Designing a minibinder for an NlpC/P60 protein

The target is an NlpC/P60 domain-containing protein from Bacillota, and the binder is a 64-residue minibinder.

Target sequence: MHLISDLVGRRFKEGATGPEEWDCWGLAVEIFRRFGIELPDYRLNCESVASGFVENRGGWLRCAGEIPVPALIVLTTQGICDHIGVYLGAGKFIHAHESAGVVIARTDHVFWKKRIEGYYVPGWLP

Starting binder: QIITLSEDEVQKLVDKYPEAADLIVLDEDNSVYENPNARSFIGDDGKDYSEIKIEGQTYRFRIN

Co-folded model of the target and the binder:
Amino acid sequence: MHLISDLVGRRFKEGATGPEEWDCWGLAVEIFRRFGIELPDYRLNCESVASGFVENRGGWLRCAGEIPVPALIVLTTQGICDHIGVYLGAGKFIHAHESAGVVIARTDHVFWKKRIEGYYVPGWLP
Amino acid sequence: QIITLSEDEVQKLVDKYPEAADLIVLDEDNSVYENPNARSFIGDDGKDYSEIKIEGQTYRFRIN
Repeated sequence: MHLISDLVGRRFKEGATGPEEWDCWGLAVEIFRRFGIELPDYRLNCESVASGFVENRGGWLRCAGEIPVPALIVLTTQGICDHIGVYLGAGKFIHAHESAGVVIARTDHVFWKKRIEGYYVPGWLP
Repeated sequence: QIITLSEDEVQKLVDKYPEAADLIVLDEDNSVYENPNARSFIGDDGKDYSEIKIEGQTYRFRIN
């Protein structure tokens, strides 16, 4: 948690990759980098990452069972994958929310629990 | 006066008041910011609850 705590409270901006403004993919790349994992720069906006990522996968593996840390968490609105965050373990994830900025949330929260499509990890790493 | 919401009613509240999502999300990480319009607590039943205040009205609901 302290590894990423300085990011909490920063603002959302579509297409942003920091340091003070982030979109959902830009934040995910930074979080993985802080965990020692380099991700490709897809240069995709929030909606494109969520919808295209799940369909295309890009070498990612959908988790079945235990969720490692970090993992991408894909979120839906009315069944449409339109957002992503990063799972941090212990039922917590971090994401750049359009209205609230960079925040930490609970996977079991009434607001989020029915909006989780799944969790994804890099399939190209050892 | 506190209005207690079911799970479905929480979603309706969020649909009606765009600021509701902000209050919920910020309340989950209130260790960084004080928020007078949202709080979380453990109820007498041992379960987790949240209260958010919108336009003078307080709404209470189960977190999980």

The site spans target strands around Ala100 and Arg106, a loop from Asp108 to Trp112, and a positively charged helical stretch beginning at Lys113. All structures and binding effects here are computed, not measured. Each variant is made from the current lead, initially the starting binder.

Q: Does changing Ala21 to Gly and Ile63 to Tyr improve binding, or is it a liability?

A: It's a predicted liability. Ala21 rests on target Phe111 and Ile63 on target His109, but the variant cannot be placed reliably. Glycine may loosen the helix, or tyrosine may fit poorly.

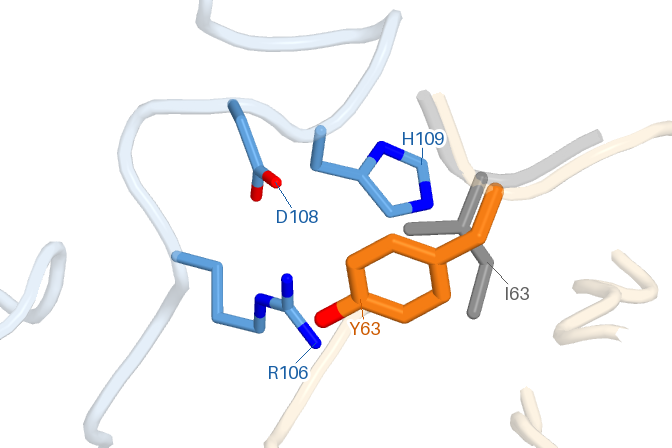
Ile63 (gray) to Tyr (orange), with target Arg106, Asp108 and His109 in blue. The close-ups each come from a single predicted structure, whose polar contacts are dashed; the text counts only contacts that most of the models share.

Q: Is binding impaired by Asp48 to Ala and Asn64 to Arg?

A: Yes, predicted binding is impaired, and the binder's position becomes uncertain. Alanine cannot keep Asp48's salt bridge to target Arg106, and arginine may disrupt Asn64's hydrogen bond to target Asp108.

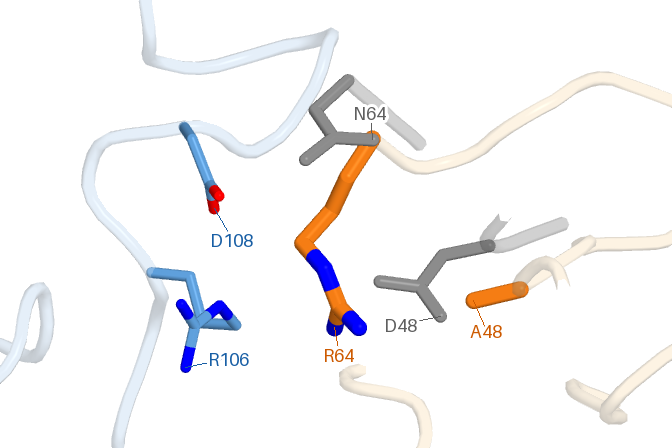
Asp48 to Ala and Asn64 to Arg, with target Arg106 and Asp108.

Q: If we change Val25 to Lys and Val32 to Ile, do we lose affinity?

A: Yes, modelled affinity falls. Val25 sits against target Ala100, while Val32 only grazes target Val8. No convincing complex emerges, perhaps because burying lysine's charge is costly.

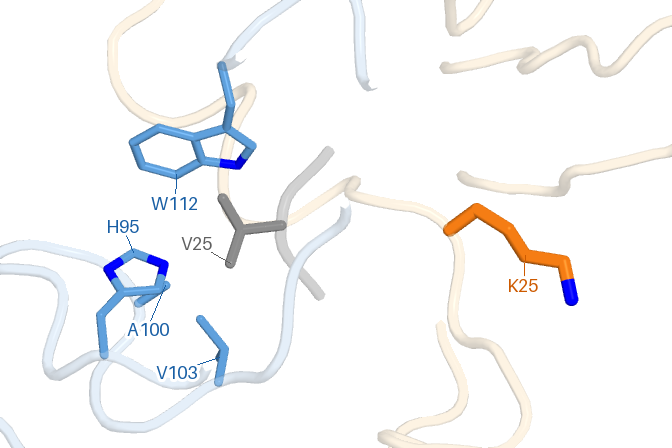
Val25 to Lys, overlaid on the current lead's pose, near target Ala100, Val103 and Trp112.

Q: Does the variant with Gln11 to Leu and Tyr33 to Phe outperform the current lead?

A: No, predicted performance is on par. Leu11 gives up a hydrogen bond to target Val110's backbone, suggesting that bond is dispensable. Phe33 only skims target Gly9, Ala100 and Val103.

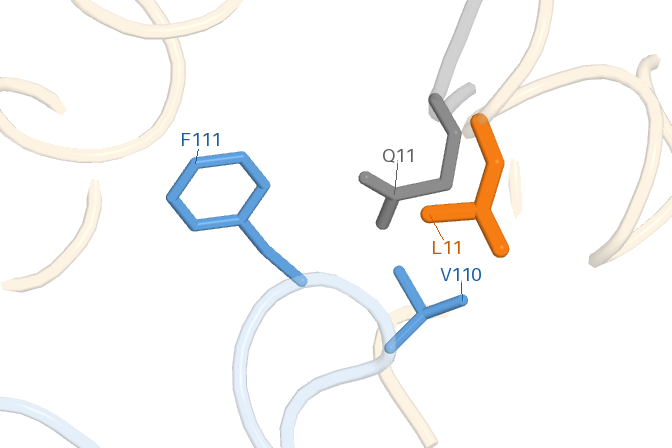
Gln11 to Leu, beside target Val110 and Phe111.

Q: After Leu26 to Val and Asn64 to Lys, how well does this binder bind?

A: Far less well, the prediction says, with no dependable placement. Leu26 only brushes target Ala100, whereas Asn64 hydrogen-bonds to target Asp108. Losing that bond could hurt, as could valine's weaker preference for helices.

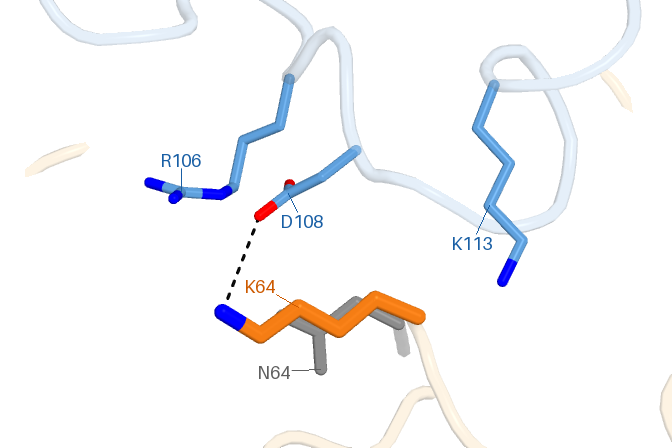
Asn64 to Lys, with target Arg106, Asp108 and Lys113.

Q: Is Val14 to Glu with Asp29 to Glu an upgrade?

A: No, a predicted downgrade, with no clear binding mode. Val14 lies against target Phe111, a greasy neighbour that probably suits a charge poorly. Asp29 has only slight contact with target Val8 and Ile104.

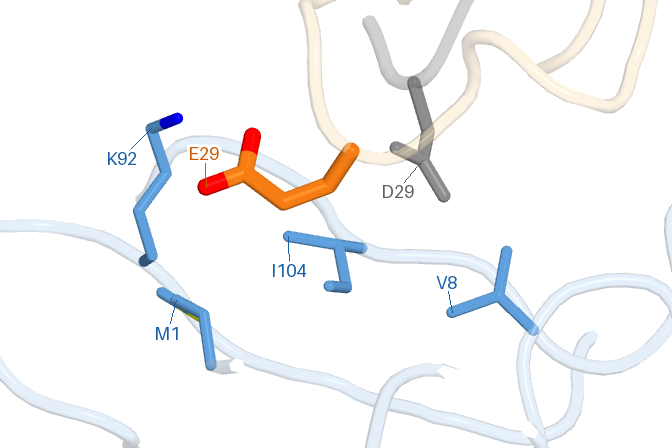
Asp29 to Glu, overlaid on the current lead's pose, near target Val8 and Ile104.

Q: Do Asp22 to Glu and Ile63 to Leu help binding or hurt it?

A: They hurt predicted binding and leave the docking uncertain. Asp22 contacts target Ser99, and Ile63 pairs backbones with target Val110. Both mutations conserve chemistry, so shape may be the issue.

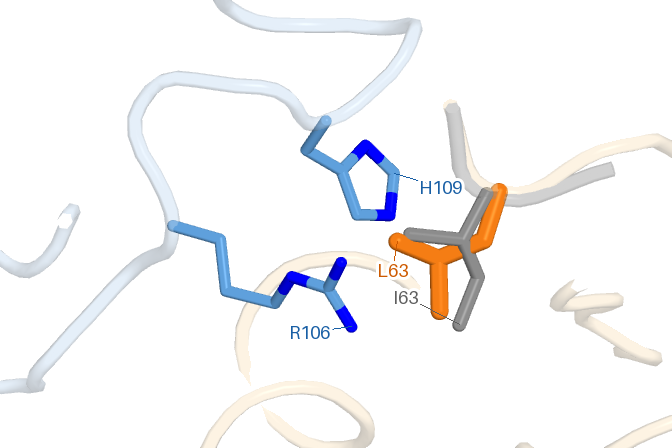
Ile63 to Leu, beside target Arg106 and His109.

Q: Is binding impaired by Asp29 to Leu and Ile63 to His?

A: Yes, it is predicted to suffer. Leucine adds bulk near target Ile104, and histidine replaces the hydrocarbon against target His109 with a polar ring. Without a trustworthy structure, the cause stays open.

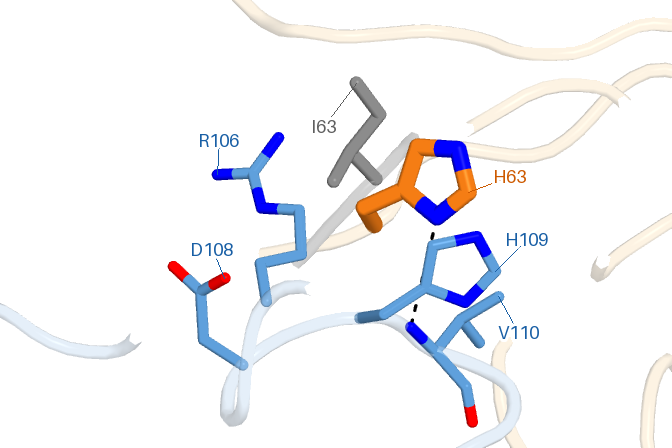
Ile63 to His, with target Arg106, Asp108, His109 and Val110.

Q: If we change both Asp48 and Ile63 to Tyr, do we lose affinity?

A: Yes, computed affinity falls sharply, and no reliable arrangement appears. The charge that pairs with target Arg106 is gone, and a large ring may crowd target His109.

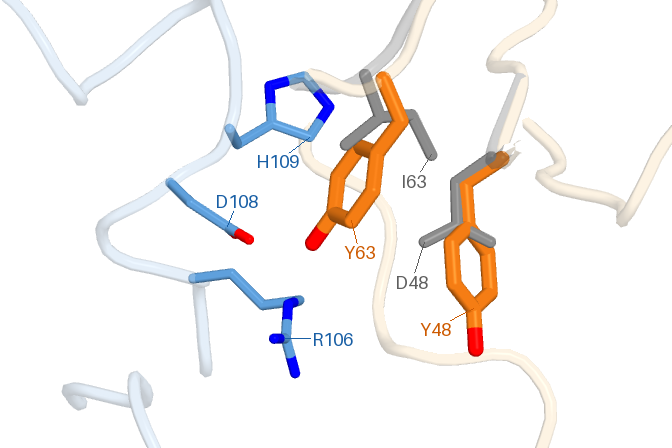
Asp48 to Tyr and Ile63 to Tyr, with target Arg106, Asp108 and His109.

Q: Does the variant with Asp29 to Ala and Ile63 to Val outperform the current lead?

A: Yes, by a wide predicted margin, and it becomes the current lead. Ala29 settles against target Val103, Val63 keeps the contacts with target His109 and Val110, and binder Val25 now reaches target Phe111. Salt bridges to target Lys114 and Arg106 drop out. A small, uncharged residue may seat the second helix better, but neither mutation is tested alone.

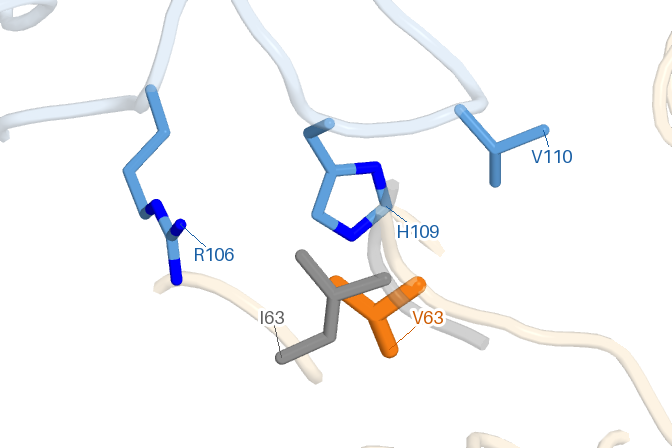
Ile63 to Val, with target Arg106, His109 and Val110.

Q: After Glu7 to Asp and Gln11 to Met, how well does this binder bind?

A: Better, by prediction, so both carry forward. Asp7 still touches target Val110 but loses the salt bridge to target Lys113. Met11 trades hydrogen bonds for packing against target Lys114 and Arg115, whose long carbon chains may suit methionine. Binder Asp48 regains its bridge to target Arg106.

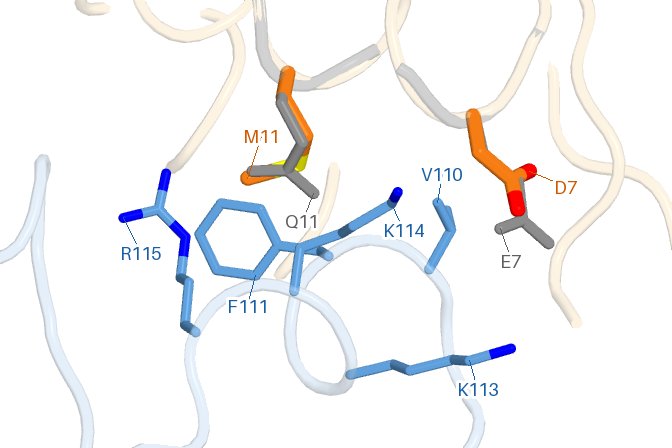
Glu7 to Asp and Gln11 to Met, with target Val110, Lys113, Lys114 and Arg115.

Q: Is Val25 to Ala with Val63 to Leu an upgrade?

A: No, a steep predicted downgrade, without a credible complex. Val25 nestles among target His97, Phe111 and Trp112, where alanine would probably leave a gap. Leucine at 63 again appears in a losing pair, hinting that this loop prefers side chains branched next to the backbone.

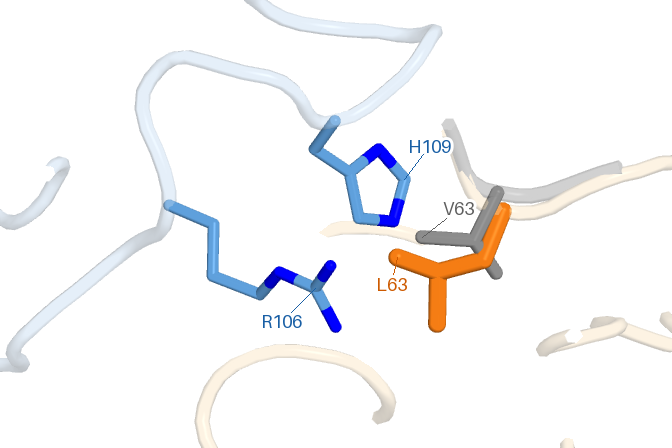
Val63 to Leu, beside target Arg106 and His109.

Q: Do Glu28 to Asn and Asn64 to Asp improve binding, or are they a liability?

A: They're a large predicted liability. Glu28 hydrogen-bonds to target Trp112 and the backbone of target Arg106, whereas the shorter Asn28 engages only target His109. Asp64 gains a salt bridge to target Arg106 but sits near target Asp108, which likely repels it.

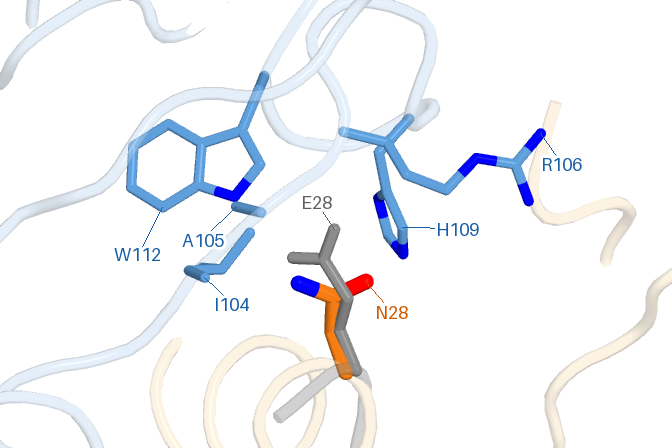
Glu28 to Asn, with target Ala105, Arg106, His109 and Trp112.

Q: Is binding impaired by Asp7 to Glu and Met11 to Asp?

A: Yes, modelled binding weakens, although Glu7 forms a salt bridge with target Lys113, and Asp11 with target Lys114 and Arg115. Methionine's packing goes, as does binder Asp15's contact with target Gln78. Exposed charge pairs may not repay those losses.

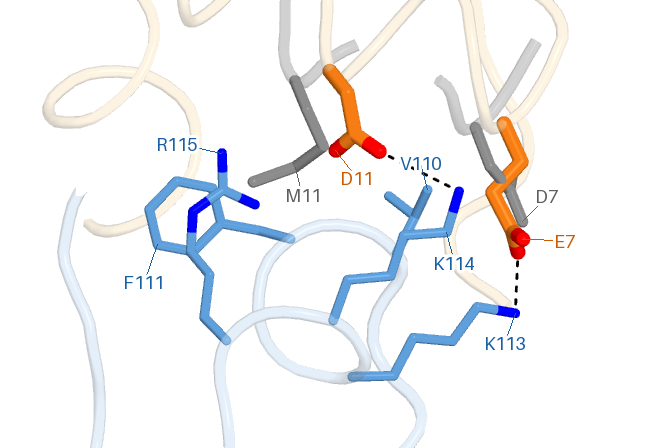
Asp7 to Glu and Met11 to Asp, with target Val110, Lys113, Lys114 and Arg115.

Q: If we change Asp8 to Lys and Asp15 to Leu, do we lose affinity?

A: Yes, expected affinity falls. Reversing Asp8's charge removes its salt bridge to target Lys114, which also loses touch with binder Met11. Leu15 still meets target Gln78 but cannot keep the hydrogen bond.

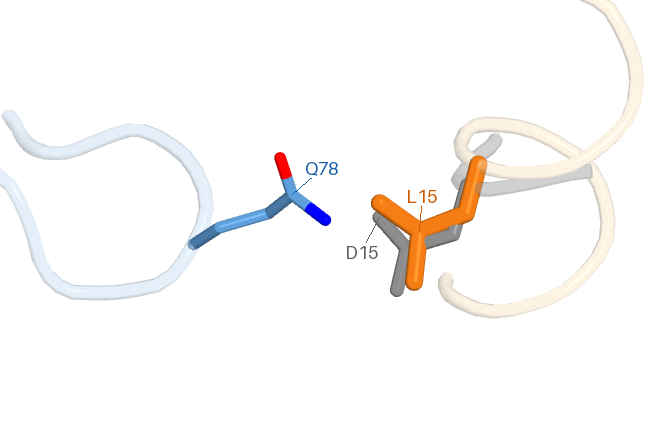
Asp15 to Leu, beside target Gln78.

Q: Does the variant with Asp7 to Glu and Asp27 to Ala outperform the current lead?

A: Yes, it is predicted to bind better and takes over as the current lead. The longer Glu7 forms salt bridges with target Lys113 and Lys114, while binder Asp8 and Met11 lose contacts with that helix. Binder Tyr33 gains a hydrogen bond to target Gly9's backbone and leans on target Ala100. Position 27 has no lasting target contact either way, though alanine may steady its helix. Glu7 also features in a losing pair, so it cannot take sole credit.

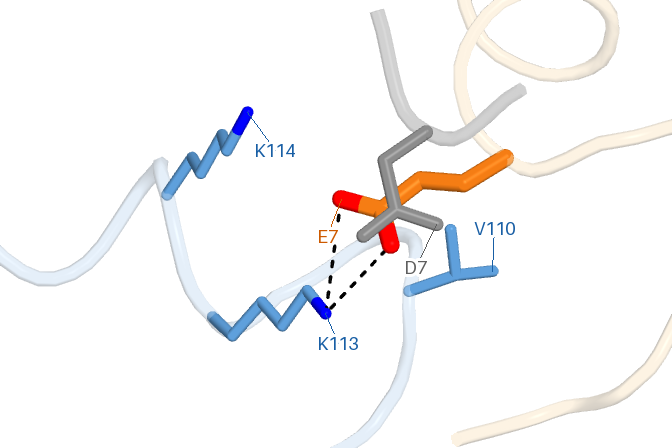
Asp7 to Glu, with target Val110, Lys113 and Lys114.

Q: After Tyr33 to Leu and Arg62 to His, how well does this binder bind?

A: About as well as before, by prediction, so the current lead stays. Leu33 loses the bond to target Gly9 and only grazes target Ser99 and Ala100. Either residue at 62 merely brushes target Val110. Both positions appear peripheral.

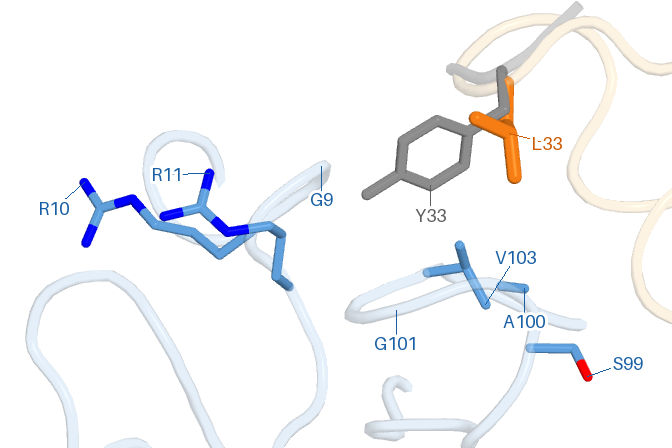
Tyr33 to Leu, with target Gly9, Ser99 and Ala100.

The best design of the series carries Gln11 to Met, Asp27 to Ala, Asp29 to Ala and Ile63 to Val, with position 7 back at Glu. It is predicted to bind far better than the start, through a confidently modelled interface.

Final binder: QIITLSEDEVMKLVDKYPEAADLIVLAEANSVYENPNARSFIGDDGKDYSEIKIEGQTYRFRVN

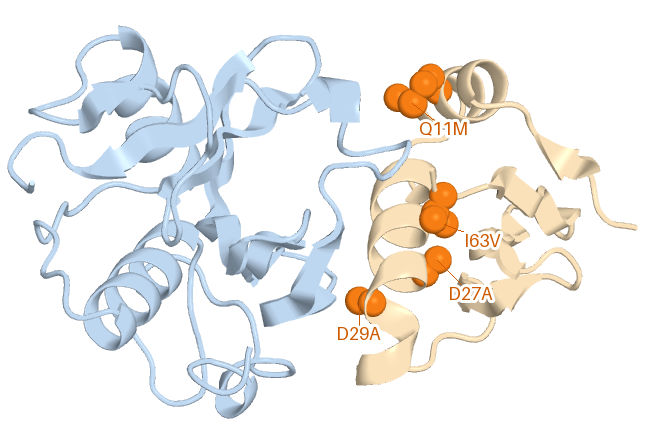
The final complex, with the target pale blue, the binder pale orange and side chains that differ from the start as orange spheres.

What does this target want? The predictions favor a hydrophobic centre, with binder Val14, Ala21, Ile24 and Val25 around target Phe111, and binder Phe61 on target Val110. They also favor compact side chains nearby: alanine at 29 against target Val103, and valine at 63, where the backbones pair. Since all mutations come in pairs, these individual preferences are inferences.

Around that centre, the favored polar residues are Glu28, long enough to reach target Arg106's backbone and Trp112, a neutral Asn64 beside target Asp108, and acids at 7 and 48 facing the target's lysines and Arg106. The predictions argue against charges at 14, 25 or 64, shorter side chains at 25 or 28, and leucine or rings at 63. Extra salt bridges are no guarantee of better predicted binding, particularly when they replace packing.